# Mutating a nanobody against a DUF739 family protein

The starting design is a 118-residue nanobody (VHH) that the modelling cannot place on its target with any confidence. The target is a DUF739 family protein from Bacillota, and the sequence shown may be a single domain of it. All structures and outcomes here are computed, and none rests on a measured affinity.

Target sequence: MNYVYDYSRFRGDIKAKFKTECNFSRAMGFTSQNSLSDRFNGKVAWRQDEMKKACELLEQPLEMVKTYFFTYVVRK

Starting nanobody: QVQLVESGGGLVRPGGSLRLSCAASGSIFSDLSMGWYRQAPGKQRELVARILTIGSTLYADSVKGRFTISRDNAKNAVYLQMNSLKPEDTAVYYCNAKDIFDPSKGYWGQGTQVTVSS

Numbering is sequential along each chain and follows no antibody scheme. Mutations are always in the nanobody, and target residues are labelled as such. Each candidate is made from, and compared with, the current lead, which at first is the starting design.

## 1. L58F

With L58F in CDR2, computed binding goes down. Phenylalanine keeps the position hydrophobic and adds a bulky ring, but neither design has a reliable placement, so no contact can explain the decline.

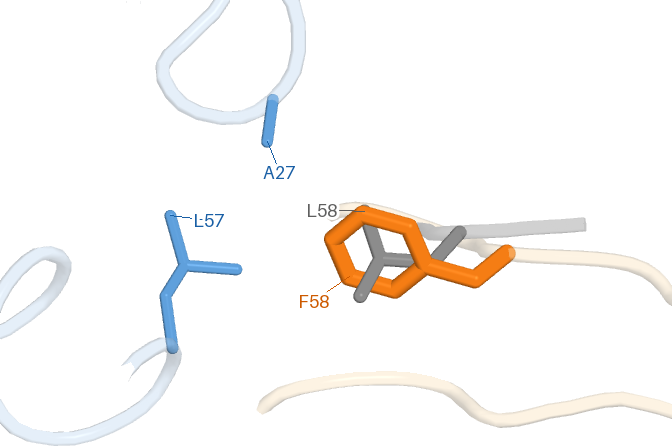
Close-up of L58F with target A27 and L57, showing the old side chain in gray, the new one in orange and target residues in blue. Only one of the repeated predictions is pictured each time, with dashes for its possible hydrogen bonds; the text goes by what most predictions agree on, which may be fewer bonds.

## 2. L58R and I100L

Pairing L58R in CDR2 with I100L in CDR3 lowers computed binding. One mutation introduces a positive charge and the other moves a hydrophobic branch. The binding mode remains uncertain, and their effects cannot be separated.

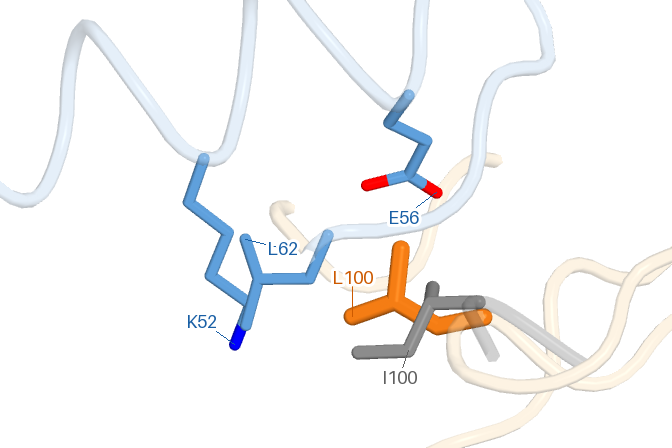
Close-up of I100L with target K52, E56 and L62.

## 3. I54R and L58V

I54R and L58V, both in CDR2, take computed binding down. A long, positive side chain at 54 and a shorter hydrophobic one at 58 still give no dependable interface to interpret.

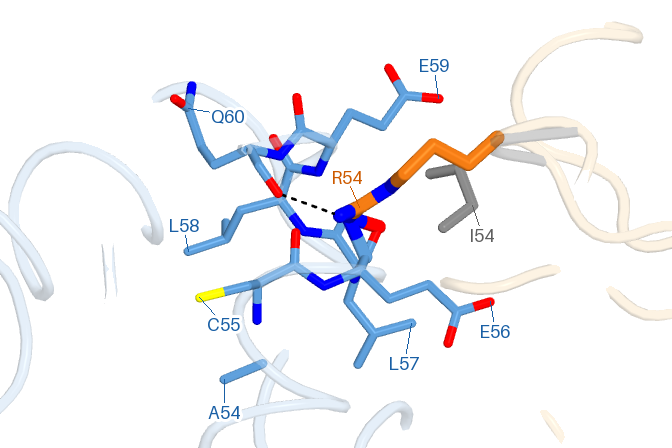
Close-up of I54R with target residues A54 through Q60, the old binder laid onto the new pose.

## 4. K98L and I100A

Computed binding falls with K98L and I100A. CDR3 loses a positive charge and most of a hydrophobic side chain, and the nanobody again finds no well-defined position. The starting design remains the current lead.

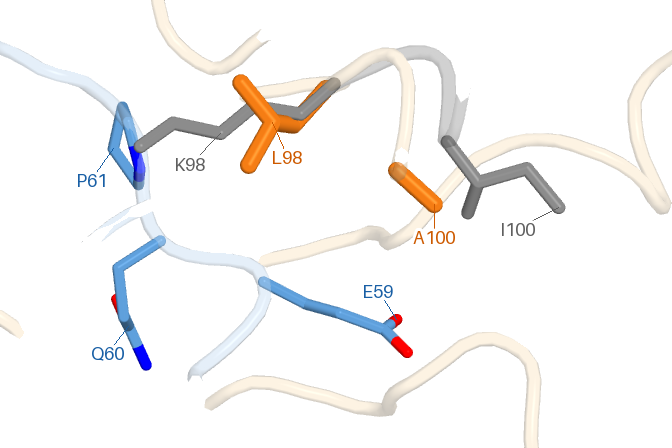
Close-up of I100A and K98L with target E59, Q60 and P61, the old binder laid onto the new pose.

## 5. I54D

I54D sends computed binding sharply up. The nanobody now docks with confidence, and D54 in CDR2 forms a salt bridge with target K53, on a helix. Isoleucine cannot pair with the lysine's positive charge, so the new carboxylate probably helps fix the orientation. This candidate becomes the current lead.

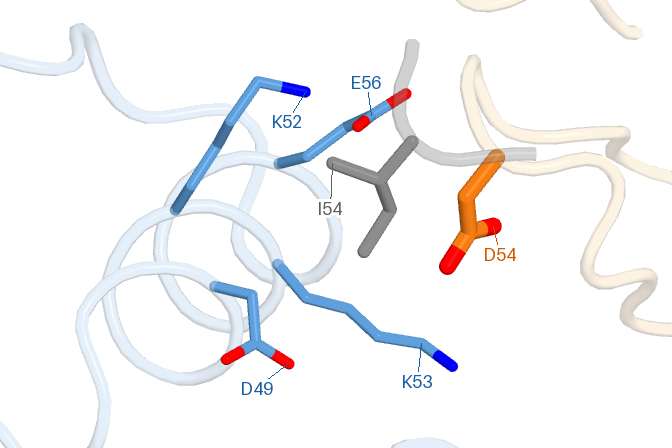
Close-up of I54D with target D49, K52, K53 and E56.

## 6. T53S

T53S brings computed binding a long way down. In the current lead, T53 of CDR2 hydrogen-bonds to target K52 and E56, makes a backbone hydrogen bond with that glutamate, and rests against it. Serine keeps the hydroxyl and lacks only a methyl group, yet the placement becomes unreliable. In this background, the interface may depend on that packing or on threonine's more restricted geometry.

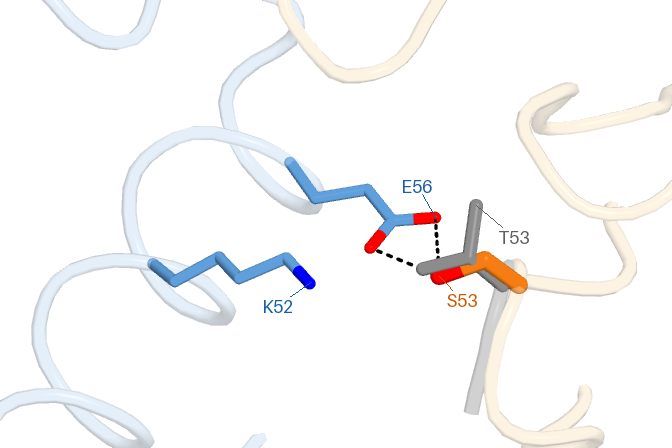
Close-up of T53S with target K52 and E56.

## 7. D54I and D102N

With D54I and D102N, computed binding drops steeply. Restoring isoleucine removes the salt bridge to target K53, and the docking is uncertain once more. D102 in CDR3 has no lasting target contact in the current lead, which makes the reversion the likelier cause, although this candidate does not isolate it.

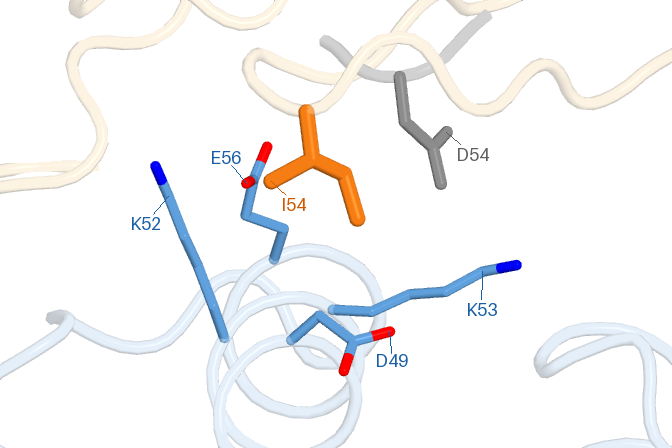
Close-up of D54I with target D49, K52, K53 and E56.

## 8. F101V

Computed binding goes far down with F101V. The F101 ring in CDR3 lies against target L62, a hydrophobic partner that the smaller valine has less reach to cover. No trustworthy binding mode survives, though the lost ring may be only part of the reason.

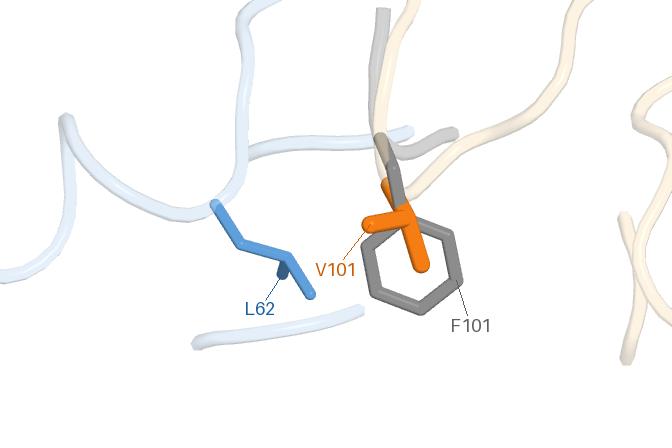
Close-up of F101V with target L62.

## 9. F101V and D102N

Together, F101V and D102N move computed binding up. V101 only grazes target L62, position 102 holds no persistent contact before or after, and nanobody T53 loses its hydrogen bond to target K52. These contacts do not explain the gain.

The only difference from candidate 8 is D102N, so asparagine makes the difference when valine is present. Removing a negative charge might alter the loop's shape or ease its approach to the target's glutamates. Both mutations enter the current lead.

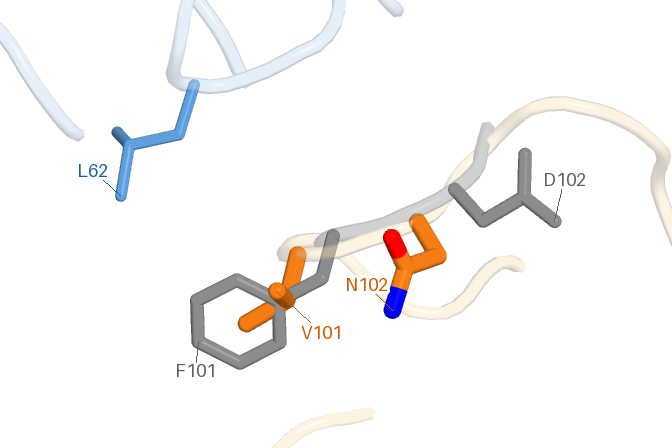
Close-up of F101V and D102N with target L62.

## 10. P103V

P103V cuts computed binding heavily. P103 in CDR3 sits against target Q60 and P61, in a loop, whereas valine keeps no consistent contact. Nanobody S33 also loses its hydrogen bond and packing with target E56, and nanobody R50 its hydrogen bond to that residue's backbone.

Nanobody T53 regains its bond to target K52 and I100 meets target P61, but these do not compensate. The spread of changes suggests that proline's rigid ring helps position the wider interface.

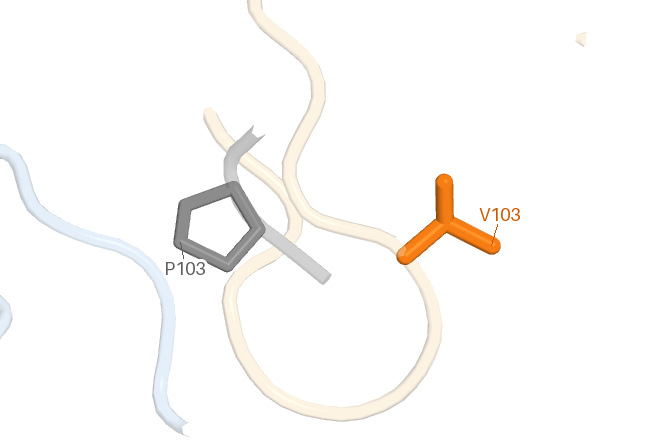
Close-up of P103V, the old binder laid onto the new pose, with no target residue near enough to be drawn.

## 11. S33G

Computed binding rises with S33G in CDR1. S33 hydrogen-bonds to target E56 and presses against it, while glycine makes only marginal contact. The lost interactions do not account for a gain, though extra room or backbone freedom might let neighbouring residues settle better. G33 is carried forward.

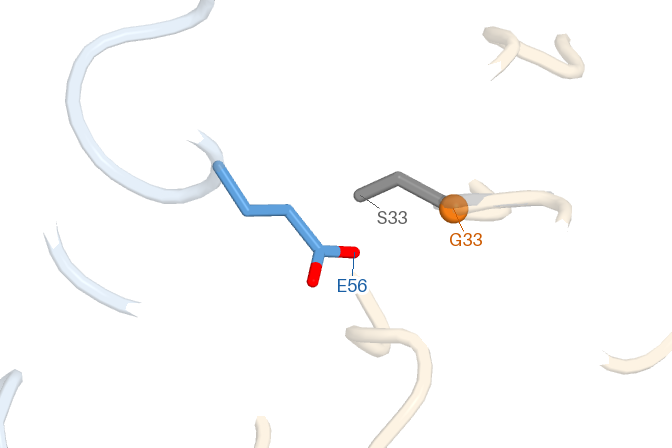
Close-up of S33G with target E56.

## 12. L52K

L52K drives computed binding far down. L52 in CDR2 nestles against target K53, E56 and L57, where it can cover the leucine and the carbon stems of the charged residues. With lysine, the complex is no longer well defined. It probably fits this patch less well, and it would bring a positive charge near target K53.

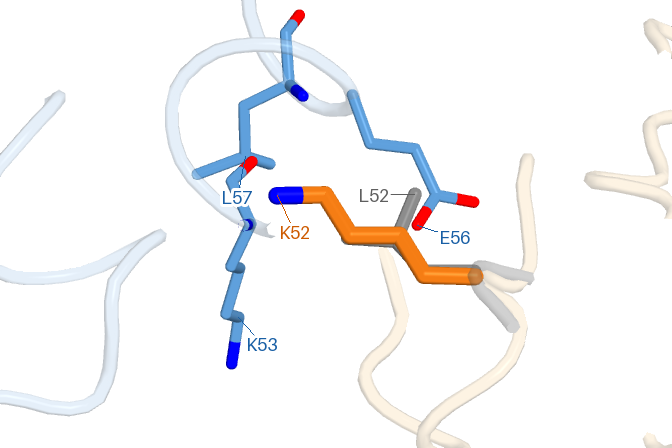
Close-up of L52K with target K53, E56 and L57, the variant laid onto the earlier design's pose.

## 13. T53S and G106Q

The combination of T53S and G106Q takes computed binding up. S53 keeps the backbone and side-chain hydrogen bonding to target E56 but gives up threonine's packing. Position 106 in CDR3 has no sustained target contact as either glycine or glutamine.

The contacts leave the gain unexplained. Given candidate 6, the effect of serine evidently depends on the surrounding sequence. Both mutations join the current lead.

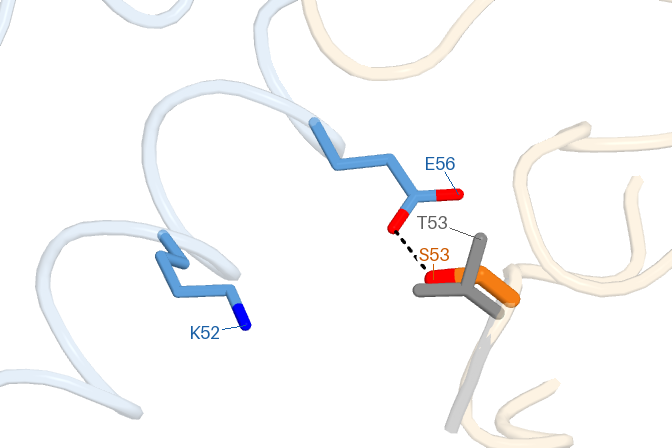
Close-up of T53S with target K52 and E56.

## 14. L52V and D54I

Under L52V and D54I, computed binding goes down by a wide margin. Valine shortens the side chain that covers target K53, E56 and L57, and isoleucine removes the salt bridge to target K53. The nanobody loses its defined placement, and either mutation or both could be responsible.

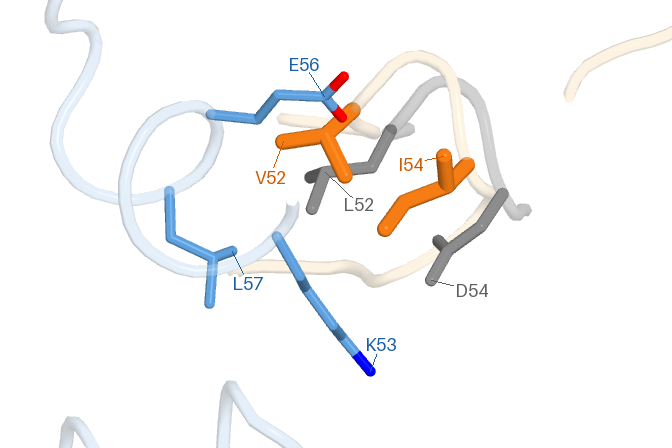
Close-up of L52V and D54I with target K53, E56 and L57.

## 15. L52H

L52H produces a large fall in computed binding. A flat, polar ring replaces the leucine that lies against target K53, E56 and L57, and the docking becomes uncertain. Alongside the lysine and valine candidates, this suggests that the patch favors both leucine's nonpolar character and its shape.

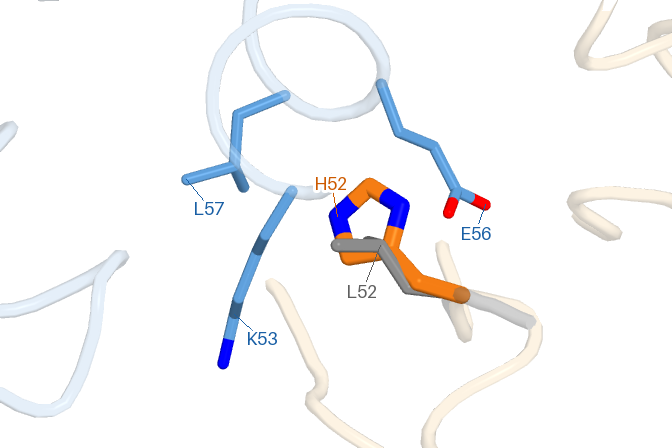
Close-up of L52H with target K53, E56 and L57, the variant laid onto the earlier design's pose.

## 16. R50N and D54E

Computed binding plunges with R50N and D54E in CDR2, and no reliable placement remains. In the current lead, R50 lies against target E59, forms a salt bridge with it, and hydrogen-bonds to the backbone of target E56 and L57, despite the like charge of target K17 nearby.

Asparagine has neither arginine's reach nor its charge. Glutamate keeps the charge that pairs with target K53 but extends it by one carbon. The loss of arginine is the more drastic change, yet the pair cannot show whether E54 alone is tolerated.

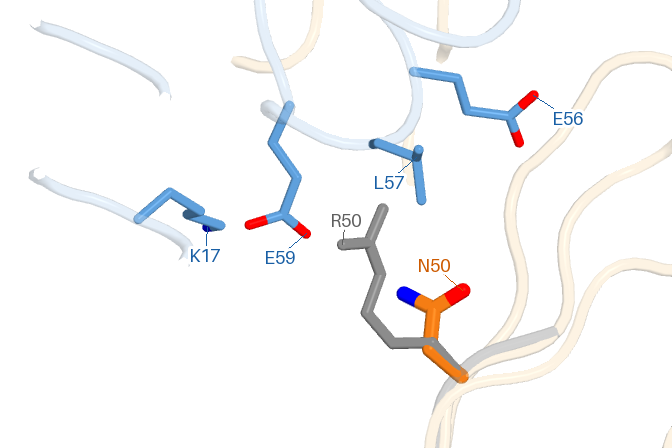
Close-up of R50N with target K17, E56, L57 and E59, the variant laid onto the earlier design's pose.

## 17. S53T

S53T leaves computed binding about level. Threonine retains the hydrogen bonding to target E56 and restores packing against it, while nanobody I100 gains contact with target K52. Since either residue serves here, the gain in candidate 13 probably comes from G106Q, perhaps through an indirect effect on CDR3. The current lead keeps S53.

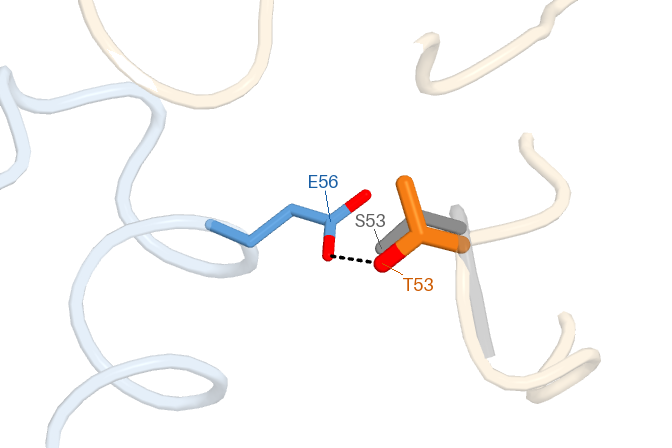
Close-up of S53T with target E56.

## 18. I100P and P103F

I100P with P103F pushes computed binding well down. I100 rests on target E56, whereas P100 merely brushes target L62. P103 lies along target E59, Q60 and P61, while F103 spreads over target K52, C55, E56, E59, Q60 and L62. Nanobody N102 now meets target P61, and S104 forms a backbone hydrogen bond with target E59.

Meanwhile, nanobody R50 loses its salt bridge and packing with target E59, and L58 parts from target F18. The new CDR3 contacts appear to displace more useful ones in CDR2, though neither mutation can be singled out.

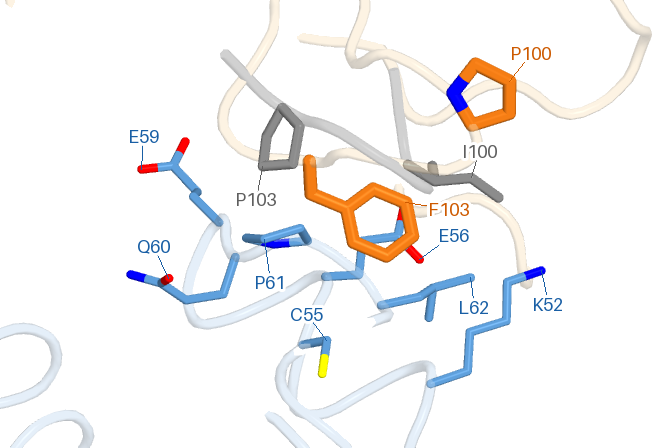
Close-up of P103F and I100P with target K52, C55, E56, E59, Q60, P61 and L62.

## 19. D54I and V101Y

Computed binding goes steeply down with D54I and V101Y. I54 lies against target K52 and K53 but cannot replace the salt bridge to the latter. In the current lead, V101 both touches target L62 and shares a backbone hydrogen bond with it. Y101 keeps only the packing, and nanobody I100 makes a backbone bond to target L62 instead.

The decline fits the other candidates that remove D54, but a contribution from tyrosine cannot be excluded.

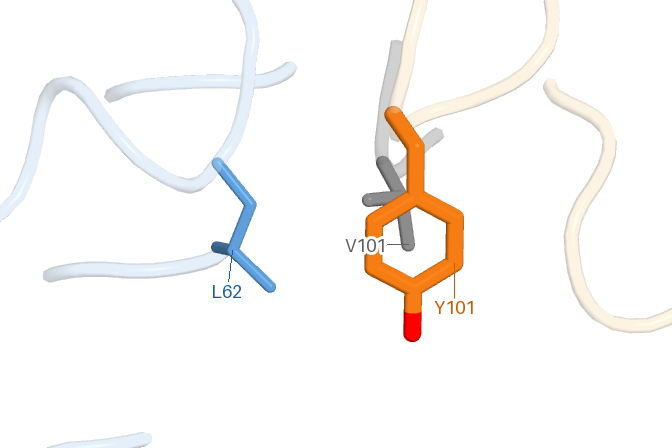
Close-up of V101Y with target L62.

## The final design

Candidate 13 is the best design overall, carrying S33G, T53S, I54D, F101V, D102N and G106Q. Its computed binding is far above that of the start, and its interface is predicted with confidence.

Final nanobody: QVQLVESGGGLVRPGGSLRLSCAASGSIFSDLGMGWYRQAPGKQRELVARILSDGSTLYADSVKGRFTISRDNAKNAVYLQMNSLKPEDTAVYYCNAKDIVNPSKQYWGQGTQVTVSS

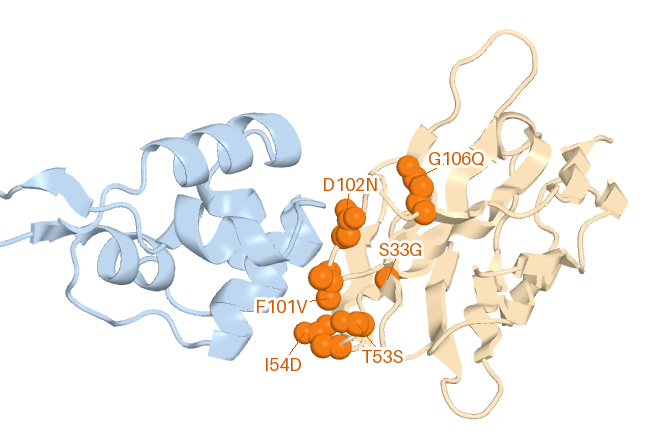
The whole final complex, with the target in pale blue, the binder in pale orange and the side chains that differ from the start as orange spheres.

## What this target wants from a binder

The predictions favor a binder whose CDR2 and CDR3 follow the target from helical K53, E56 and L57, across the E59–P61 loop, to L62.

Complementary charges appear to anchor this arrangement. Aspartate at nanobody position 54 pairs with target K53 and has the clearest support from a single mutation. Nanobody R50 and K98 both pair with target E59. A small hydroxyl-bearing residue at 53 hydrogen-bonds to target E56, with serine and threonine about equal in the final background, and nanobody S56 hydrogen-bonds to target K53.

Between these polar contacts, the models favor leucine at 52 against the helix and proline at 103 against the loop. Nanobody L58 covers target F18, A27 and L57, I100 rests on target E56, and V101 meets target L62 through both side chain and backbone. Positions 58, 98 and 100 change only in paired mutations or poorly placed designs, so their preferences are less certain. G33, N102 and Q106 accompany predicted gains that direct contacts do not explain.

The predictions argue against giving up the negative charge at 54, placing charged or polar residues at 52, replacing P103, or disturbing the pairing of R50 with target E59. Added contacts alone are a poor guide, and T53S and F101V show that a mutation's predicted effect should be judged in the sequence that carries it.